Client: A phenylalanine sits on a loop at this arginine-rich site. The target is a glyoxalase-related protein domain-containing protein from Rhodobacterales: MTENLPTIAQAKAMAREWRAARQQAGESLRHGAALEHVARQLGFRDWNLCAAMLSQAEAQRYQPGQVVRGRYLSQPFSARVLRATAVEGRVGWVRLELDLEVPVDVVTSQRFSSFRRRVNGVIGPEGFSREQTSDGQPHLVIDP

The starting design is a 65-residue minibinder with two helices: MSEEQERRLEEAFRRVKRGNERRYEEYERRLEEMGGEAYAAYSRALQRLERAFIRQMRRIAAALQ

Predicted starting complex, target first:
């Protein structure tokens, strides 16, 4: 039977909720203490280990050979995951290497085009890159 | 914009595109052979190159419209 571990974002939310409840009861708690509490509740020795393990599990959501859909530079794509790895020091973030089914034109000009069949990017827990186009859209989006 | 200015922008566009495509292909080849921290470093470098290239090319393309 598969255990349902939370995402990093969910674990942090659990910590915030627990801290808020304790503060309403009159305790003064630091955010770090709440994270350590949640880590131990989930069965880990401390938050650093907990975060590393949850990040690794999130990276394993994407497996080599898996097909994903999304947008690159606001253009829709379907792609095969070639590699998915956790990002050092960025809990919940995944580095993806994608092989696009149909190449994407990254210039989108009337006169010129430049196509990419491979896309490399880093996405957060919600499936968005941090990098954005000038109109505020993430460079890379992976659909749920 | 003058005809000469337009020609210069088109030439700049093609030059940047050719150089970037060669460099991008080289990085992709190297990525296939890498793992661990080396892979992460090359992936970050490739992402930086791609962002700079896209920004530059889209600016040039917009100036030509």
């Amino acid at each position: 039977m598969t255990e349902n571990l939370p995402t990093i974002a969910q674990a942090k939310a659990m910590a915030r909720e627990w801290r808020a409840a304790r503060q309403q009861a009159g305790e003064s708690l630091r955010h770090g203490a709440a994270l350590e509490h949640v880590a131990r509740q989930l069965g880990f020795r401390d938050w650093n280990l907990c975060a590393a393990m949850l990040s690794q599990a999130e990276a394993q959501r994407y497996q080599p050979g898996q097909v994903v859909r999304g947008r690159y530079l606001s253009q829709p794509f379907s792609a095969r995951v070639l590699r998915a790895t956790a990002v050092e020091g960025r809990v919940g973030w995944v580095r993806l290497e994608l092989d696009l089914e149909v190449p994407v034109d990254v210039v989108t000009s009337q006169r010129f085009s430049s196509f990419r069949r491979r896309v490399n990017g880093v996405i957060g827990p919600e499936g968005f890159s941090r990098e954005q186009t000038s109109d505020g859209q993430p460079h890379l989006v992976i659909d749920p | 914009m003058s005809e000469e200015q337009e020609r210069r922008l088109e030439e700049a566009f093609r030059r940047v595109k050719r150089g970037n495509e060669r460099r991008y292909e080289e990085y992709e080849r190297r990525l296939e052979e890498m793992g661990g921290e080396a892979y992460a470093a090359y992936s970050r470098a490739l992402q930086r190159l791609e962002r700079a290239f896209i920004r530059q090319m889209r600016r040039i393309a917009a100036a030509l419209q």

Consultant: All structures and binding effects here are model predictions, so experiments might show something different.

Client: Is binding better after the binder mutations Y39F+L46G, or not?

Consultant: It's predicted to be far worse. On helix 2, Y39 rests against target R83 and R95 and hydrogen-bonds to E97, while L46 touches target N120. The variant has no reliable pose. Phenylalanine lacks the hydroxyl and glycine can loosen a helix, so either may hurt.

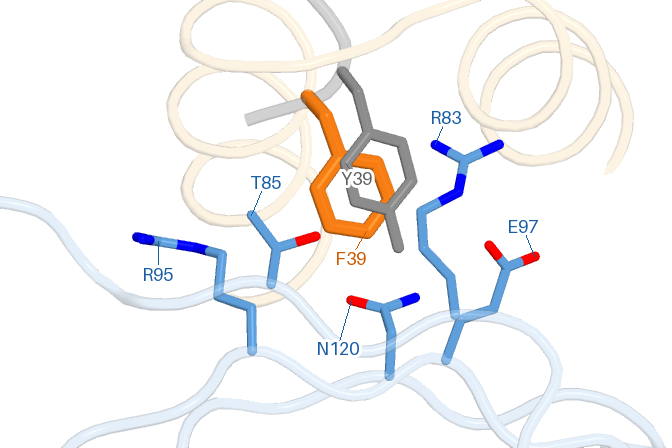
Y39F near target R83, R95 and E97, with the old side chain gray, the new orange and target residues blue. Only one of the repeated predictions is pictured each time, with dashes for its possible hydrogen bonds; the discussion ignores those that don't recur across predictions.

Client: Is Y39R+A40Q a weaker or stronger partner?

Consultant: Weaker, the predictions suggest, and its placement is uncertain. Binder A40 only grazes target R95. Arginine at 39 would sit between target R83 and R95, where repulsion is plausible.

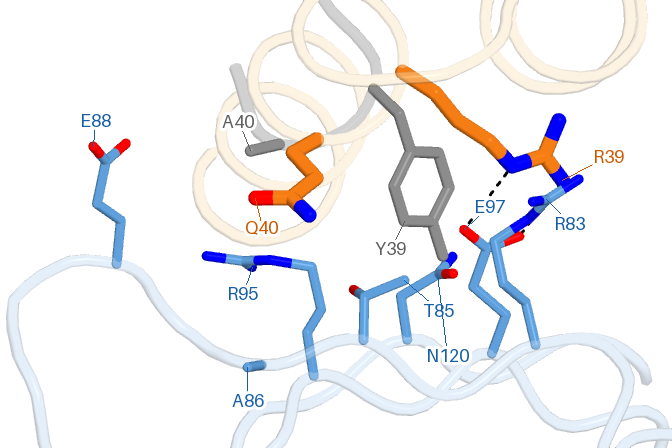
Y39R+A40Q near target R83, R95 and E97.

Client: Where does E32Y+Y39D stand relative to the starting design?

Consultant: Far behind in predicted binding, with no dependable pose. It removes binder E32's salt bridge from helix 1 to target R118, along with the ring at 39. An acid apparently cannot make up for those losses, despite the nearby arginines.

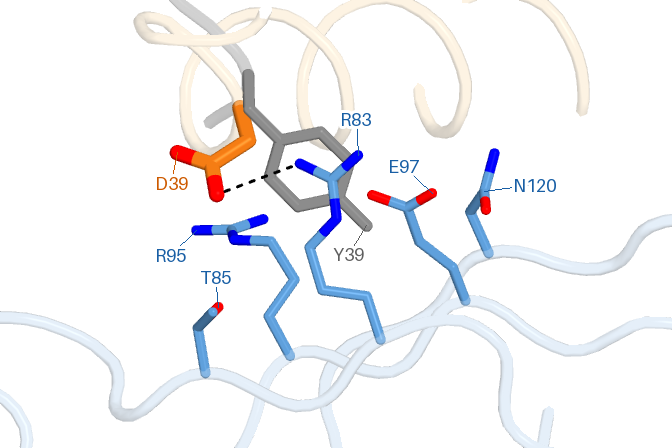
Y39D near target R83, R95 and E97.

Client: Could R51L+A61L cost the binder some grip?

Consultant: Yes, the modelled grip loosens. On helix 2, R51 touches target H139 and pairs with E131, while A61 skims target V107 and S109. The new contacts are unclear, but lost charge pairing or crowding at 61 could contribute.

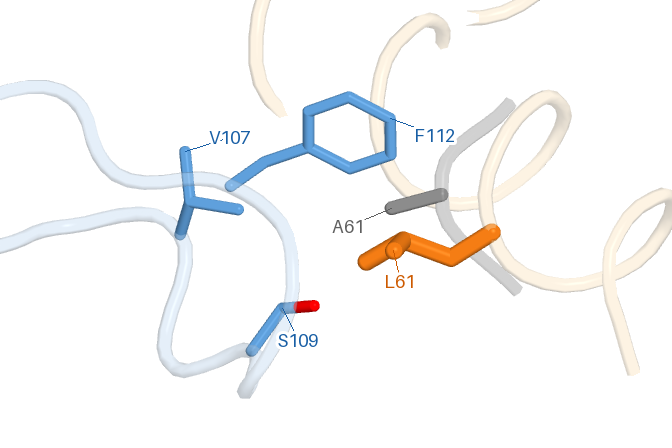
A61L near target V107, S109 and F112.

Client: E50D+F53Y would impair recognition of the target. True?

Consultant: True, as predicted. Binder E50 hydrogen-bonds to target Y72 and forms a salt bridge with R116, while binder F53 lies against target S114 and R116. No clear pose emerges; aspartate may be too short, or the added hydroxyl may fit poorly.

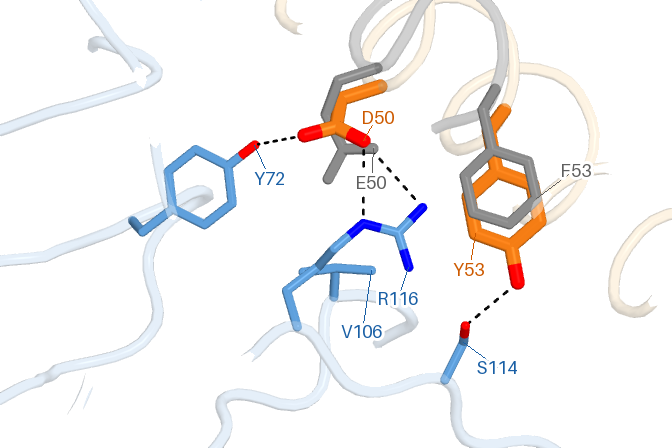
E50D+F53Y near target Y72, S114 and R116.

Client: Evaluate how R14Y+A40E affects this binder.

Consultant: It probably outperforms the start, by the predictions, and becomes the current lead. Binder R14 has no lasting contact, whereas Y14 meets the target's loop phenylalanine, F112. Binder E40 turns a glancing touch on target R95 into a salt bridge. Aromatic packing and charge pairing could both help, although binder K17 loses its hydrogen bond to the target's S113 backbone.

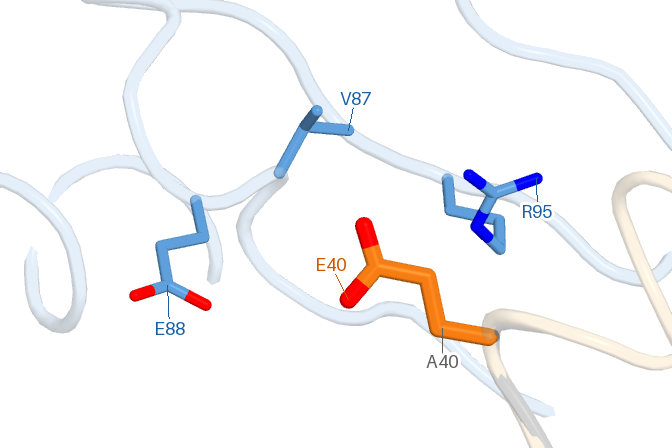
A40E near target V87, E88 and R95.

Client: Is binding better after adding E21H+L64I?

Consultant: No, it's computed to be much worse. Binder E21 has no regular partner, while L64, near the end of helix 2, leans on target F112. Isoleucine's branching might disturb that fit, but without a trustworthy pose the contacts cannot explain the size of the drop.

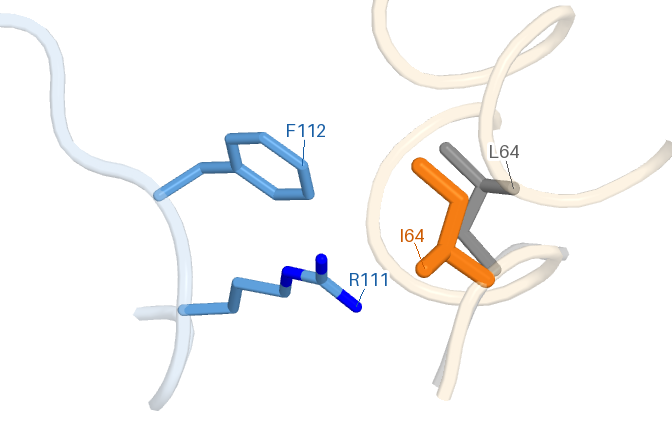
L64I near target R111 and F112.

Client: Does Y42A+S43A make a weaker or stronger partner?

Consultant: Stronger, it appears from the model, so this trial supplies the current lead. Binder position 42 makes no steady contact either way. A43 keeps serine's packing against target R95 without its hydrogen bond. Binder Y39 gains a hydrogen bond to target N120 and binder K17 regains its own, though E32's salt bridge goes. Alanine's preference for helices may help.

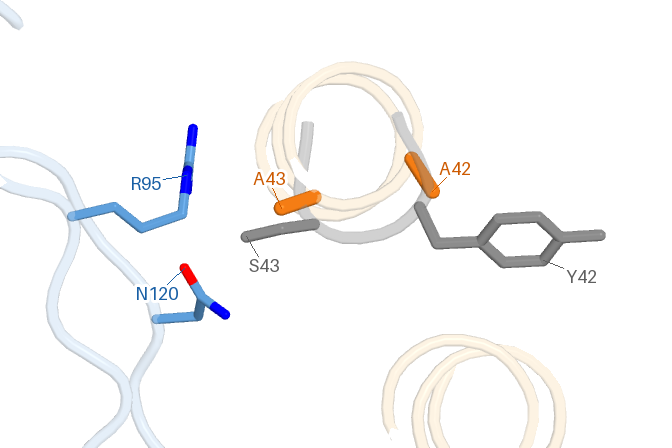
Y42A+S43A near target R95 and N120.

Client: Where does N20D+Y24Q stand against the current lead?

Consultant: Ahead in predicted binding, and both mutations carry forward. On helix 1, D20 replaces a hydrogen bond to target R116 with a salt bridge. Q24 also settles against R116, where Y24 no longer holds a steady contact. Binder Y27 gains packing against target E97 and R118. These gains seem to outweigh binder R51's lost salt bridge and binder R23's closeness to the like-charged R116.

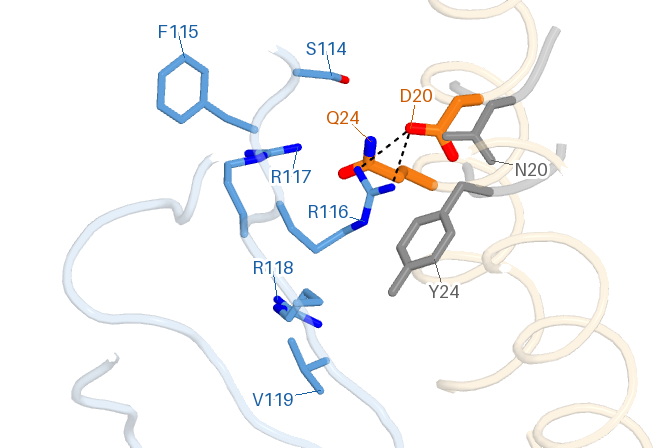
N20D+Y24Q near target R116 and R118.

Client: Could L46H+R51I loosen the grip?

Consultant: No, the predicted grip stays about the same, and the current lead stands. Binder H46 brushes target N120, which L46 no longer contacts steadily. Binder I51 keeps arginine's contact with target H139 and adds E131, suggesting that position 51 needs no charge in this design.

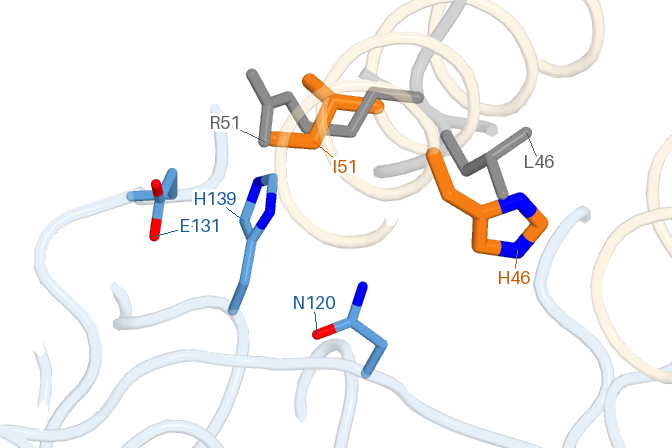
L46H+R51I near target N120, E131 and H139.

Client: M57W+A61E would impair recognition. True?

Consultant: True, predicted recognition falls sharply. Binder M57 lies against target V107 and S114, but tryptophan meets F112 instead. Binder position 61 trades contact with F112 for a hydrogen bond to target S109. Binder Y14 also loses F112, and binder E10 its salt bridge to target R111, so the added bulk may disrupt the fit around this loop.

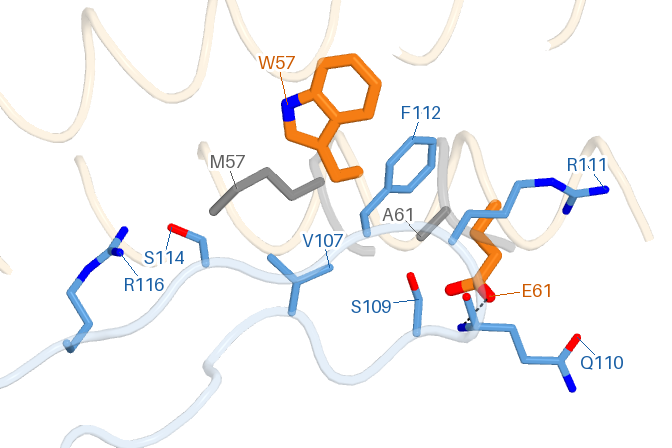
M57W+A61E near target V107, S109 and F112.

Client: Evaluate F13I+R58E against the current lead.

Consultant: It is expected to underperform badly. Binder F13 spans target V107 and F112, while isoleucine reaches only F112. Binder R58 hydrogen-bonds to the target's V106 backbone, while glutamate finds no steady partner. Losing either the broad ring or the hydrogen-bond donor could be responsible.

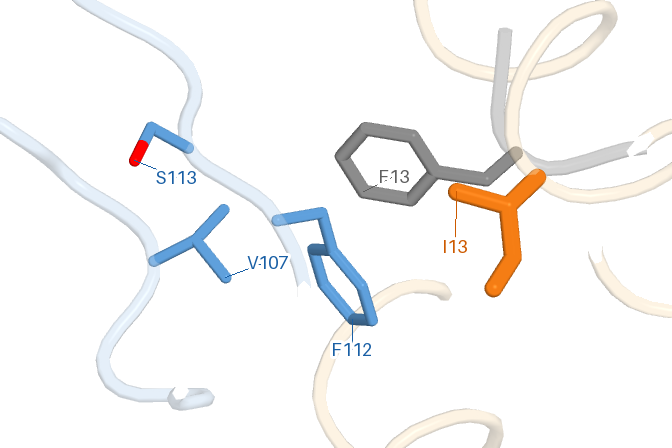
F13I near target V107, F112 and S113.

Client: Is binding better after E37D+Y39F, or not?

Consultant: It's far worse in the model. Binder F39 still lies against target R83 and R95 but loses the hydrogen bonds to E97 and N120. That suggests the hydroxyl matters, though binder position 37, previously without a partner, also brings its negative charge near target E88.

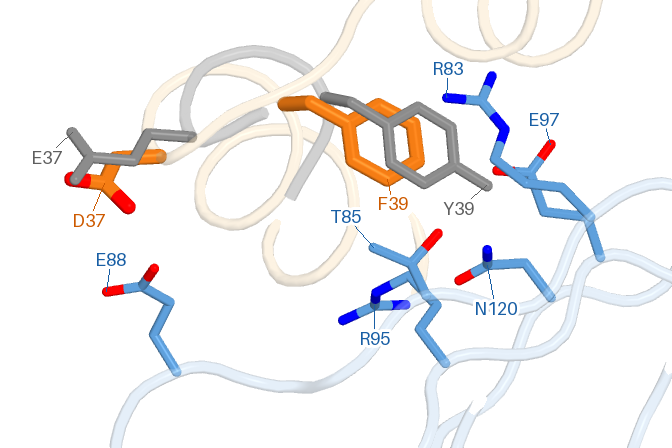
E37D+Y39F near target E88, E97 and N120.

Client: Is E50M+I54V a weaker or stronger partner?

Consultant: Much weaker, by prediction, with no settled pose. Methionine cannot reproduce binder E50's polar bonds to target Y72 and R116. Valine shortens binder I54, which nestles against target L73, V106 and R116, so packing may suffer too.

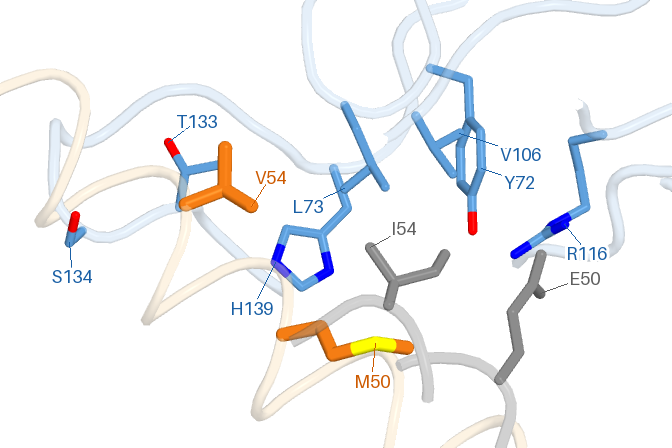
E50M+I54V laid onto the earlier design's pose, near target Y72, L73, V106 and R116.

Client: Where does Y39S+A43P stand?

Consultant: Far behind the current lead in computed binding. Serine only grazes target R83, giving up tyrosine's packing and hydrogen bonds. Proline makes just glancing contacts where alanine sits against target R95, and may also distort helix 2.

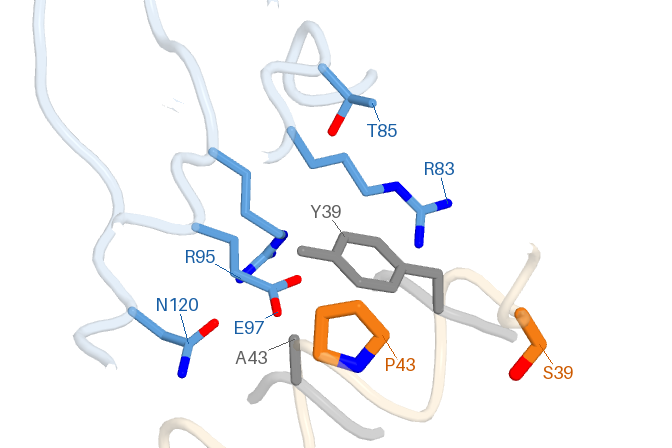
Y39S+A43P near target R83, R95 and N120.

Client: Could E28Y+L31N cost some grip?

Consultant: Yes, the predicted grip loosens greatly. On helix 1, Y28 keeps glutamate's contact with target R118 and adds E97, while binder Y27 loses both. Position 31 retains its backbone hydrogen bond to target R83. The new ring may displace its neighbor, though the contacts only partly explain so large a loss.

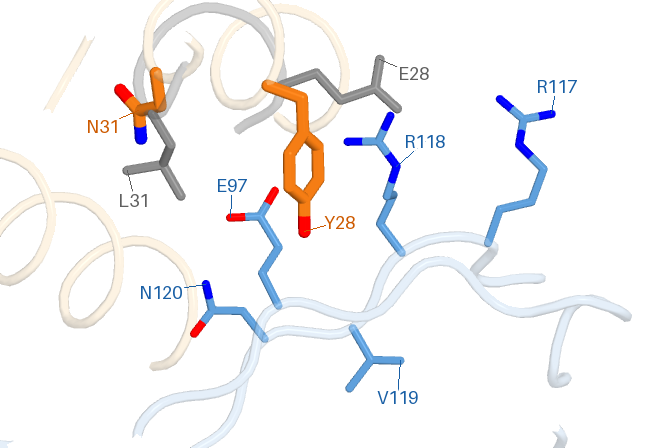
E28Y+L31N near target E97, R118 and N120.

Client: Y27H+A43Q would impair recognition. True?

Consultant: True, modelled recognition declines. Binder Y27 touches target E97, R118 and N120, but histidine holds none of them. Binder Q43 keeps contact with target R95 and adds hydrogen bonds to N120, while binder Y39 loses its R95 packing and N120 bond. The new bonds apparently fail to repay those lost.

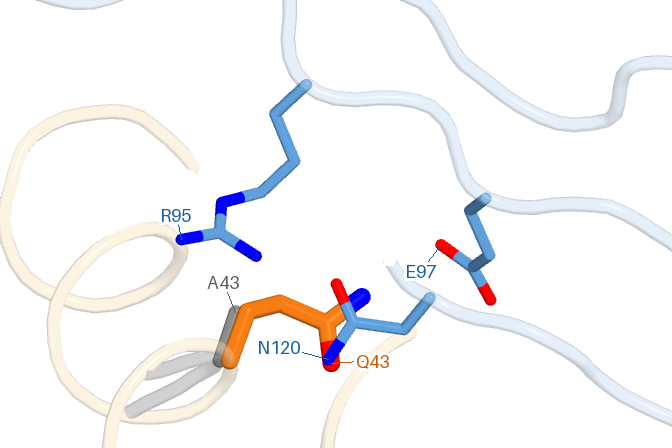
A43Q near target R95, E97 and N120.

Client: Which design is best overall?

Consultant: The one carrying R14Y+N20D+Y24Q+A40E+Y42A+S43A, predicted to bind far better than the start, with a confidently modelled interface: MSEEQERRLEEAFYRVKRGDERRQEEYERRLEEMGGEAYEAAARALQRLERAFIRQMRRIAAALQ

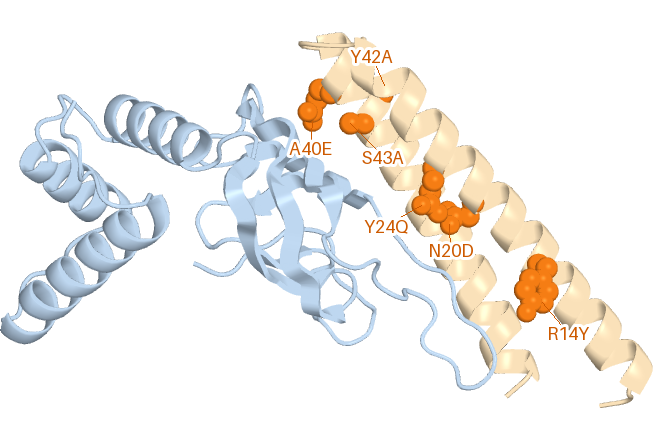
The final complex, with the target pale blue, the binder pale orange and side chains that differ from the start as orange spheres.

Client: What does this target want from a binder?

Consultant: Since the mutations come in pairs, individual roles are inferred. The predictions favor nonpolar packing on the target's loops: binder F13, Y14, A61 and L64 around target F112, and binder I54 and M57 against target V106 and V107. They favor acids facing arginines, with binder E6 and E10 at target R111, binder D20 and E50 at target R116, and binder E40 at target R95. On the strands, they favor binder tyrosines at 27 and 39, which both pack and hydrogen-bond around target E97 and N120, with a small alanine at 43. Binder K17 and R58 donate hydrogen bonds to the target's backbone.

They argue against replacing those tyrosines or binder E50, trimming or reshaping the nonpolar side chains at 13, 54 and 64, adding bulk at 28, 57 or 61, and putting proline in helix 2.